The target is the fibronectin type-III domain of human Sushi, nidogen and EGF-like domain-containing protein 1.

Target sequence: PPANLTAARVTATSAHVVWDAPTPGSLLEAYVINVTTSQSTKSRYVPNGKLASYTVRDLLPGRRYQLSVIAVQSTELGPQHSEPAHLYIITSPRD

Starting nanobody, numbered sequentially rather than by an antibody scheme: EVQLVESGGGLVQPGGSLTLSCAASGSTSSIFYMAWYRQAPGKKRELVAGIYLGGGKTYMDSVKGRFTISRDNAKNSVYLQMNSLRAEDTAVYYCAAWAPIGHRYRPFAVYWGQGTLVTVSS

This is the structural model for those sequences.
């Protein structure tokens, strides 16, 4: 799983999250970012396995979200995923 | 929900060529990886070629230089051009697609087609 997942900036409609950069030479292809509320989970695919940050957009103000970051790597049998790293955030109230 | 339909299989002589097609329908905008697998009788299913949304391609060693995977994003389709076919390429070929599914614990699912038979025989 991605290590040291933290929120660097949270606004009313977005969250910028950071994690430790993947080791050089890794087979990471991408990340999946899950945005979970009490009612649903939505997934976002990020086609760059070298990233160590992502800005989740289009969030609602004043809401609690669980953000999850999952690494995706190529194997001889196809893509496989890591265990998720989780982070809880609350967006700022409406401006 | 993704459905995959393969086509293009058949009987071909050694040295011949075939093009396999796989059309995806349903919730296709989230597909990030499509691939061709094959399985010959008595053998394990093996990854033949795959293509990521960002354009990255992989091939198994025995097909490099002979097979080419390509993708038509507008049609949500993937193609496998198979040239210089050999008897060892005889198998059922399966299309597979990978998409996020919005689960807390299972970040994506793999969808499979029903398979198309390729026979390479004199």
């Amino acid at each position: 799983p991605p290590a040291n997942l933290t929120a660097a900036r949270v606004t009313a409609t977005s969250a910028h999250v950071v994690w430790d950069a993947p080791t050089p030479g890794s087979l990471l292809e991408a990340y999946v970012i899950n945005v979970t509320t009490s009612q649903s989970t939505k997934s976002r695919y990020v086609p760059n396995g070298k990233l160590a940050s992502y800005t989740v957009r289009d969030l609602l103000p004043g809401r609690r979200y669980q953000l999850s970051v999952i690494a995706v790597q190529s194997t001889e049998l196809g893509p496989q995923h890591s265990e998720p790293a989780h982070l809880y955030i609350i967006t700022s109230p409406r401006d | 929900e993704v459905q995959l339909v393969e086509s293009g299989g058949g009987l071909v002589q050694p040295g011949g060529s075939l093009t396999l097609s796989c059309a995806a329908s349903g919730s296709t905008s989230s597909i990030f990886y499509m691939a061709w697998y094959r399985q010959a009788p008595g053998k394990k299913r093996e990854l033949v070629a795959g293509i990521y949304l960002g354009g990255g391609k992989t091939y198994m060693d025995s097909v490099k230089g002979r097979f080419t995977i390509s993708r038509d994003n507008a049609k949500n389709s993937v193609y496998l051009q198979m040239n210089s076919l050999r008897a060892e390429d005889t198998a059922v070929y399966y299309c597979a697609a990978w998409a996020p599914i919005g689960h807390r614990y299972r970040p994506f699912a793999v969808y499979w087609g029903q398979g198309t038979l390729v026979t390479v025989s004199s």

All structures and outcomes here come from computed predictions, not from measurements.

## Y33V and Y52L

The binder is changed by Y33V in CDR1 and Y52L in CDR2. Both tyrosines rest on target P79, and Y52 also meets target E29 and hydrogen-bonds to S74. What follows for predicted binding is impairment. The mutant cannot be placed reliably on the target, so contacts offer no explanation, though smaller aliphatic side chains may cover the proline less well than rings.

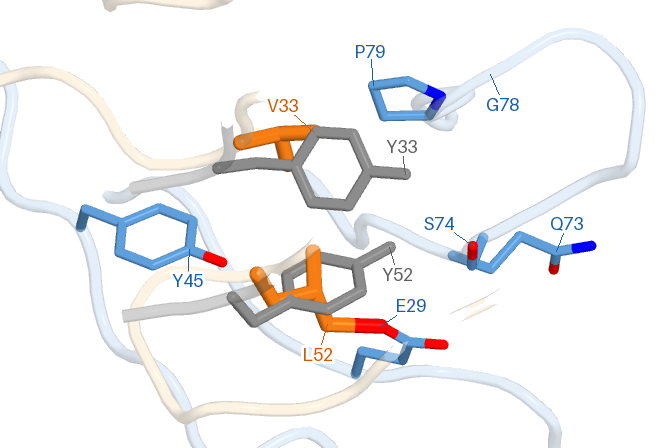
Y33V and Y52L near target E29, S74 and P79, with old side chains gray, new ones orange and target residues blue. Throughout, dashed lines are the polar contacts of just the one model drawn; the description keeps to bonds found in a majority of the models.

## F32G and Y33H

F32G removes a CDR1 ring that lies against target Y45 and P79, while Y33H puts a smaller, more polar ring at another contact with P79. In terms of predicted binding, the pair is a large step backward from the parent sequence. No dependable binding geometry emerges. Loss of nonpolar surface is a plausible cause, and glycine may also loosen the loop.

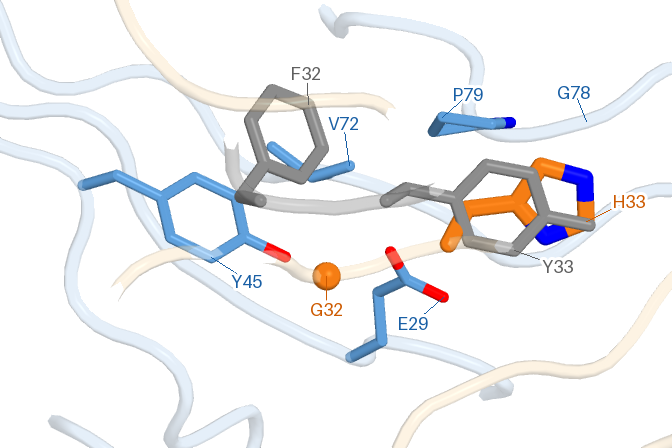
F32G and Y33H beside target Y45, V72 and P79.

## F32I

F32I alone exchanges the ring touching target Y45 and P79 for a branched aliphatic group. This mutant loses predicted affinity. Its position on the target is uncertain, but the result suggests that hydrophobicity is not enough at binder position 32 and that the shape of phenylalanine matters.

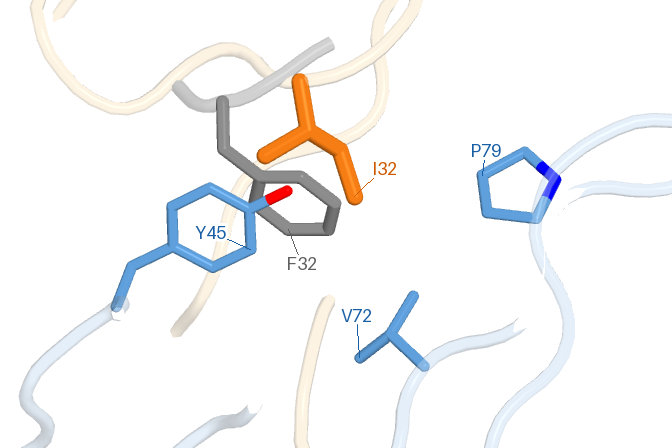
F32I with target Y45, V72 and P79.

## G54T and W98Y

G54T adds a side chain at a CDR2 position with no stable target contact, and W98Y shrinks a CDR3 ring lying on target G78 and P79. Modelled engagement of the target intensifies, and this mutant becomes the parent sequence. Binder T54 now reaches target P47, while Y98 retains P79 but not G78. The added contact or a better-fitting ring could be responsible; the two effects cannot be separated.

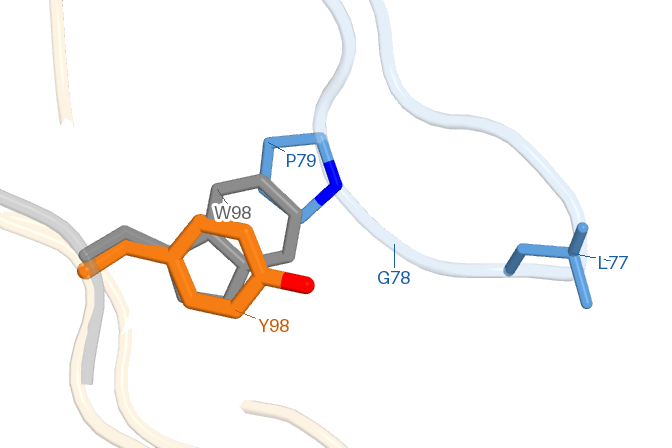
W98Y next to target L77, G78 and P79.

## G56R

The next mutation, G56R, replaces another CDR2 glycine that makes no lasting contact. The predicted consequence for binding is enhancement, and R56 is carried forward. The arginine forms a salt bridge with target E29 and a hydrogen bond to S74. Nearby, binder Y52 settles against target S74, and binder L53 against target Y45 and P47. A long cationic side chain probably suits this acidic, polar patch and may help seat the whole loop.

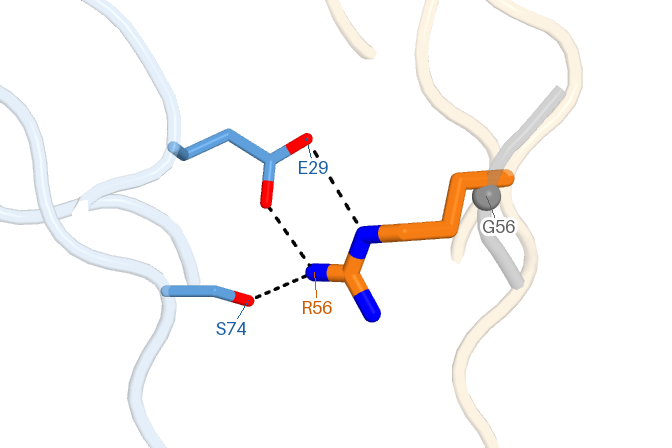
G56R with target E29 and S74.

## R104P

R104P alters a CDR3 arginine that, in the parent sequence, only grazes the target around N34, T36 and Q66. For computed binding it is neither a gain nor a loss, and R104 stays. The proline is just as loosely associated, which suggests that the interface depends little on this side chain or its charge.

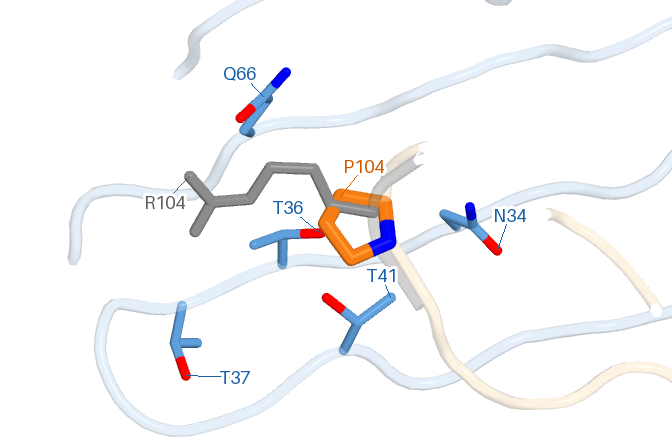
R104P near target N34, T36, T41 and Q66.

## Y52W

Y52W enlarges the CDR2 ring that contacts target E29, S74 and P79 and hydrogen-bonds to S74. The mutant roughly keeps its predicted affinity and is not adopted. Tryptophan holds the same neighbors and adds target V72, but the hydrogen bond disappears, and binder L53 and T54 leave target P47. The gains and losses appear to cancel.

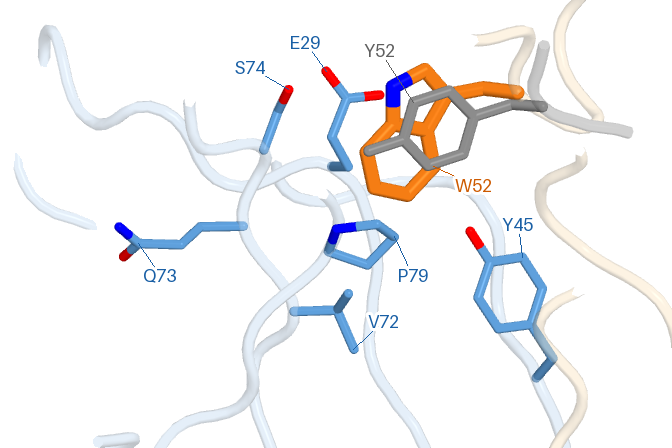
Y52W among target E29, V72, S74 and P79.

## F32Y and F108Y

F32Y and F108Y each add a hydroxyl to a binder ring. F32 sits against target Y45 and P79, and F108, in CDR3, against target V72, P79, Q80 and H81. Predicted engagement wanes. Although Y32 keeps its partners and gains a hydrogen bond to target H81, Y108 retains only H81, and the backbone hydrogen bond from binder H103 to target N34 is among the other losses. The hydroxyls may be hard to accommodate in this close packing, but neither can be blamed alone.

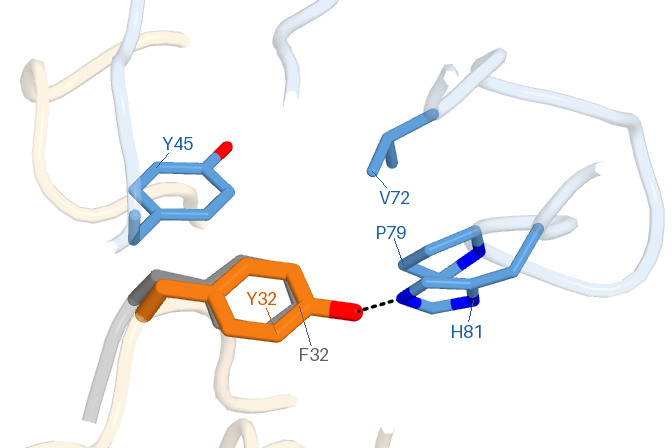
F32Y with target Y45, P79 and H81.

## P100L

The binder is changed by P100L, at a CDR3 proline that merely brushes target S43 and Y45. What follows is enhancement of predicted binding, and L100 joins the parent sequence. Leucine nestles against target V32, S43, R44 and Y45, although binder L53 gives up target P47. It likely fills space along the target's strands that proline leaves open; a freer backbone may contribute too.

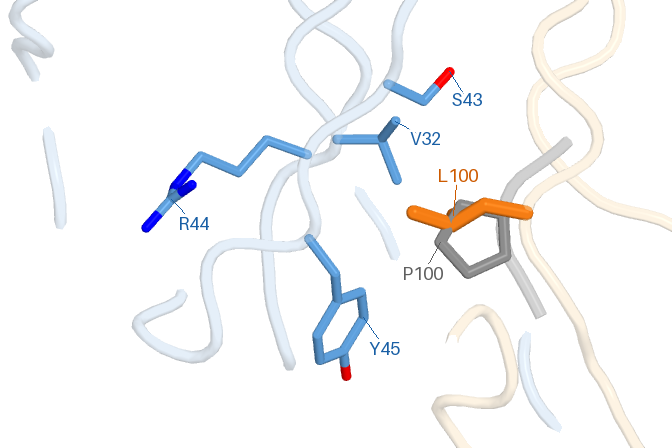
P100L beside target V32, S43, R44 and Y45.

## L53W and F108L

L53W enlarges a CDR2 residue resting on target Y45, and F108L removes the ring spanning target V72, P79, Q80 and H81. In terms of modelled binding, this is a step backward. W53 finds no consistent partner, L108 touches only target H81, and other CDR3 contacts with target V32, R44 and H86 lapse. Both mutated sites lose packing, so either could account for the decline.

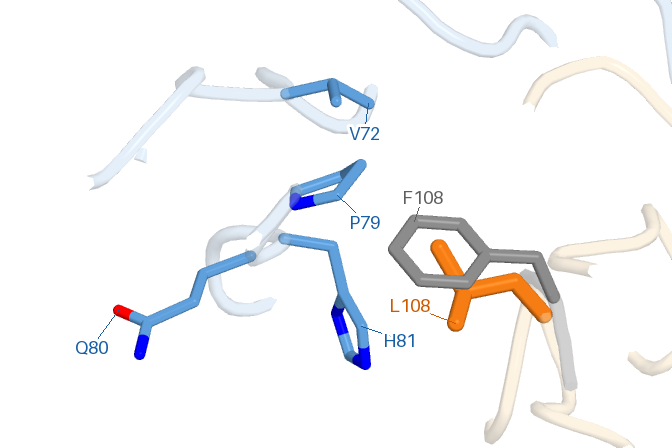
F108L with target V72, P79, Q80 and H81.

## F32H and G102L

F32H makes the ring on target Y45 and P79 more polar, while G102L adds bulk where CDR3 skims target T41 and S43. The mutant suffers a large loss of predicted affinity. H32 contacts and hydrogen-bonds to target Y45 but abandons P79, and L102 remains marginal. Binder L53 also parts from target Y45, and binder L100 from target R44. The new polar bond seems a poor substitute for that packing, though replacing glycine could also strain the loop.

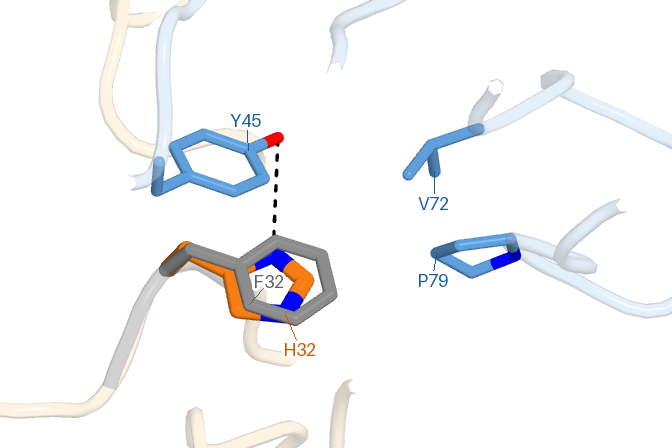
F32H near target Y45, V72 and P79.

## L53I

L53I moves the branch point of the binder side chain that leans on target Y45. Computed engagement persists essentially unchanged, and the parent sequence keeps leucine. Isoleucine meets the same tyrosine, so this contact apparently accepts either aliphatic shape.

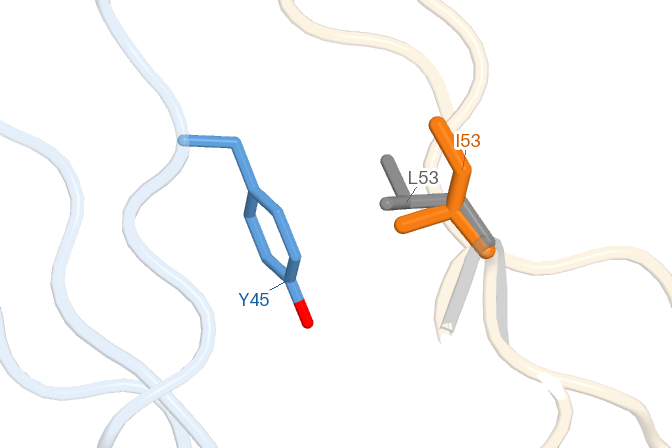
L53I beside target Y45.

## T54W and Y105S

The binder receives T54W, at its contact with target P47, and Y105S, at a CDR3 ring lying on target H86. The expected effect on binding is impairment. W54 spreads over target E29, A30, Y45 and P47 and hydrogen-bonds to E29. However, S105 scarcely reaches the target, and binder F108 loses target V72. The broader CDR2 contact may fail to repay the losses in CDR3, or the bulky indole may carry a cost of its own.

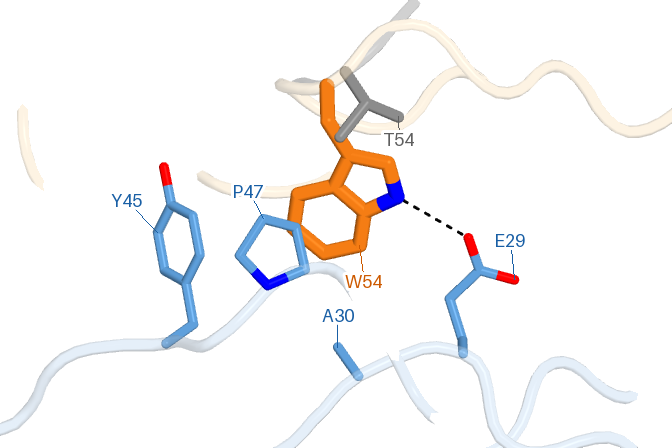
T54W with target E29, A30, Y45 and P47.

## L100Y and H103Y

L100Y replaces the leucine set against target V32, S43, R44 and Y45, and H103Y changes a CDR3 residue whose backbone hydrogen-bonds to target N34. For predicted binding, the pair is a setback relative to the parent sequence. Y100 keeps only S43 and Y45, the backbone bond is lost, and binder Y105 leaves target H86. One or both tyrosines may be too large for the loop to lie as before.

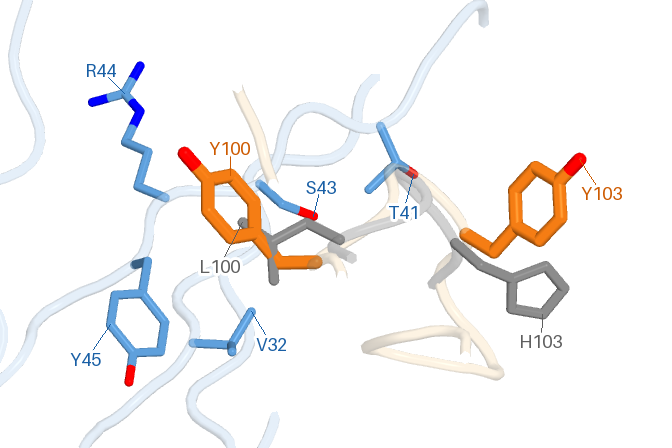
L100Y and H103Y near target V32, T41, S43, R44 and Y45.

## H103N

H103N places a smaller polar residue at the binder's backbone link to target N34. This mutant keeps about the same modelled affinity and is not carried forward. The hydrogen bond survives, although binder Y105 loses target H86. Because the bond comes from the main chain, the side chain probably needs only to be compatible with the loop's shape.

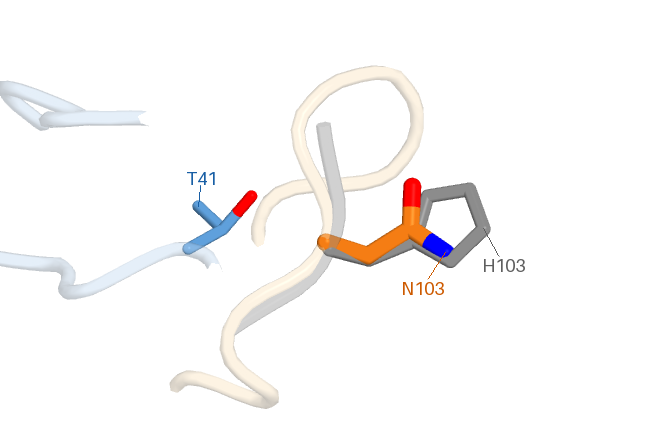
H103N next to target T41.

## Y33F

Y33F strips the hydroxyl from a CDR1 ring that covers target P79. Predicted engagement holds steady, and Y33 remains. Phenylalanine makes the same contact, implying that the ring is the useful part of this tyrosine.

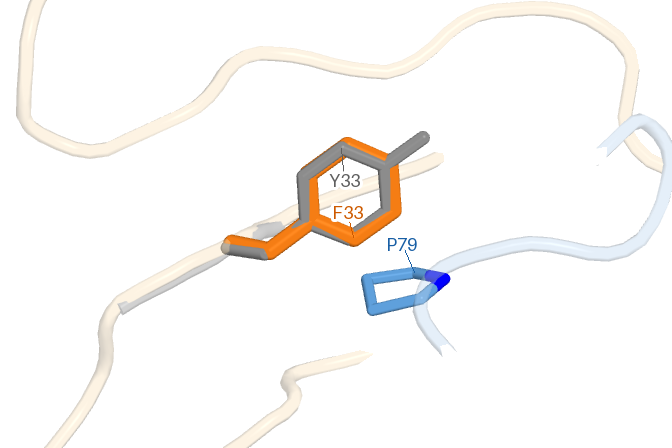
Y33F with target P79.

## Y98Q and P107S

CDR3 is changed by Y98Q, at a ring on target P79, and P107S, at a proline seated on target V32, I70 and H81. What follows for computed binding is impairment. Q98 still touches P79 and hydrogen-bonds to its backbone, while S107 trades the proline's packing for a hydrogen bond to target N34. Binder H103 loses its own bond to N34, and binder F108 shifts from target P79 toward V32 and I70. The new polar interactions seemingly do not make up for the disturbed fit.

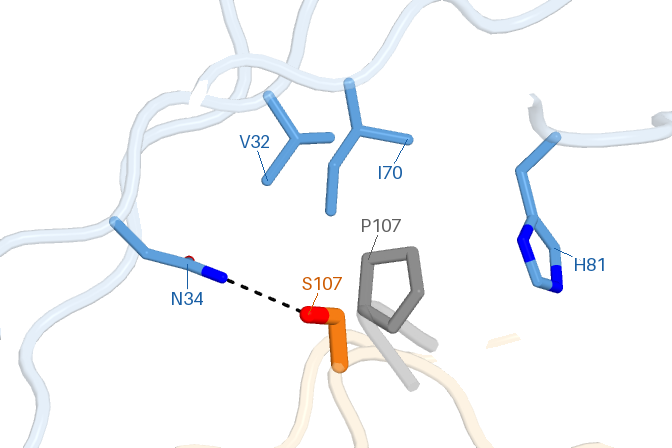
P107S among target V32, N34, I70 and H81.

## T54I and P107R

T54I alters the binder's contact with target P47, and P107R puts a long, charged residue in place of the proline on target V32, I70 and H81. In terms of predicted binding, this is a major step backward. The nanobody docks differently, with I54 only glancing off target S43 and Y45, and R107 off target E83 and P84. A mismatch between arginine and the proline's largely nonpolar site is a reasonable inference, although T54I may share responsibility.

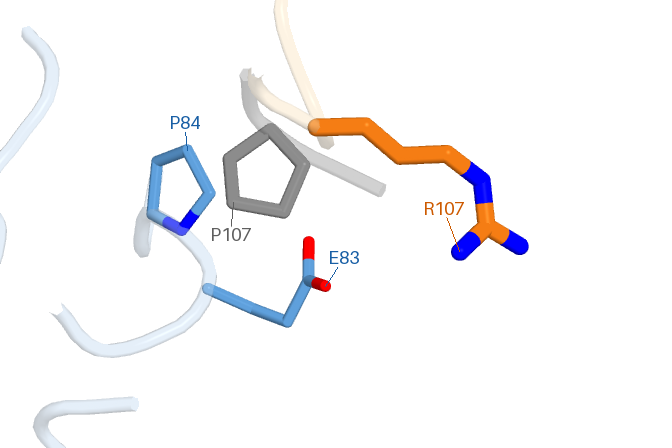
P107R near target E83 and P84, with the old binder superimposed on the new pose.

## Y52W in the L100 background

Y52W is now made in the parent sequence carrying L100, where the tyrosine still contacts target E29, S74 and P79. The mutant approximately keeps its expected affinity, and Y52 is retained. Tryptophan again adds target V72 and forfeits the hydrogen bond to S74; this time binder Y105 loses target H86. Either large aromatic residue appears to serve here.

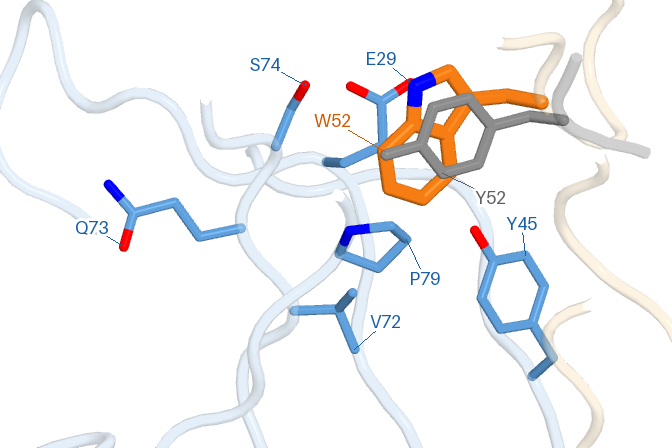
Y52W with target E29, Y45, V72, S74 and P79.

## The resulting design

The best design overall carries G54T, G56R, W98Y and P100L. Its interface is modelled with confidence, and it is predicted to bind far better than the starting nanobody.

Final sequence: EVQLVESGGGLVQPGGSLTLSCAASGSTSSIFYMAWYRQAPGKKRELVAGIYLTGRKTYMDSVKGRFTISRDNAKNSVYLQMNSLRAEDTAVYYCAAYALIGHRYRPFAVYWGQGTLVTVSS

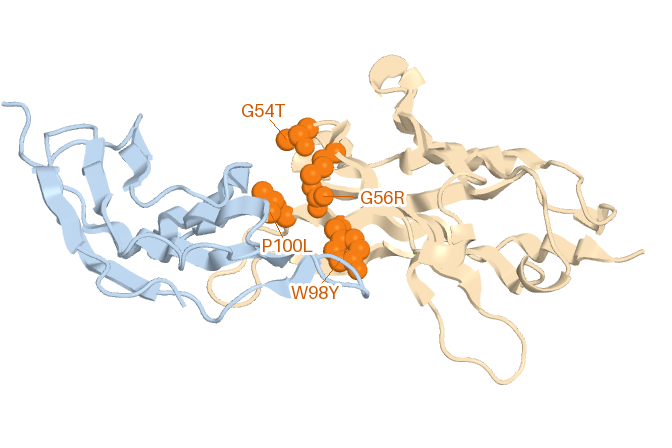
The whole final complex, with the target pale blue, the binder pale orange and the side chains that differ from the start as orange spheres.

## What the predictions favor

The predictions favor a cluster of binder aromatics around target P79, supplied by positions 32, 33, 52, 98 and 108. Position 32 prefers phenylalanine to isoleucine, position 33 accepts tyrosine or phenylalanine, and position 52 accepts tyrosine or tryptophan. Y98 and F108 are also favored, though the evidence comes only from double mutants. The framework borders this cluster, with binder Y37 hydrogen-bonding to the backbone of target L77 and binder L47 lying against target E76 and L77.

Along the target's strands, the favored side chains are nonpolar and moderate in size: leucine at binder position 100 against target V32 and S43 to Y45, leucine or isoleucine at 53 against target Y45, and proline at 107 against target V32, I70 and H81. Threonine at binder position 54 adds a contact with target P47. The clearest polar preference is for arginine at binder position 56, facing target E29 and S74. Binder position 103 keeps its backbone bond to target N34 with histidine or asparagine, and position 104 tolerates proline.

The mutations to avoid are those that strip the rings around target P79, make binder F32 or F108 more polar, put polar or charged residues at 107, or introduce large aromatics at 53, 54, 100 or 103. Most of these cautions rest on paired mutations, so individual blame is uncertain. Across those mutants, an added hydrogen bond repeatedly fails to rescue predicted binding when existing packing is lost.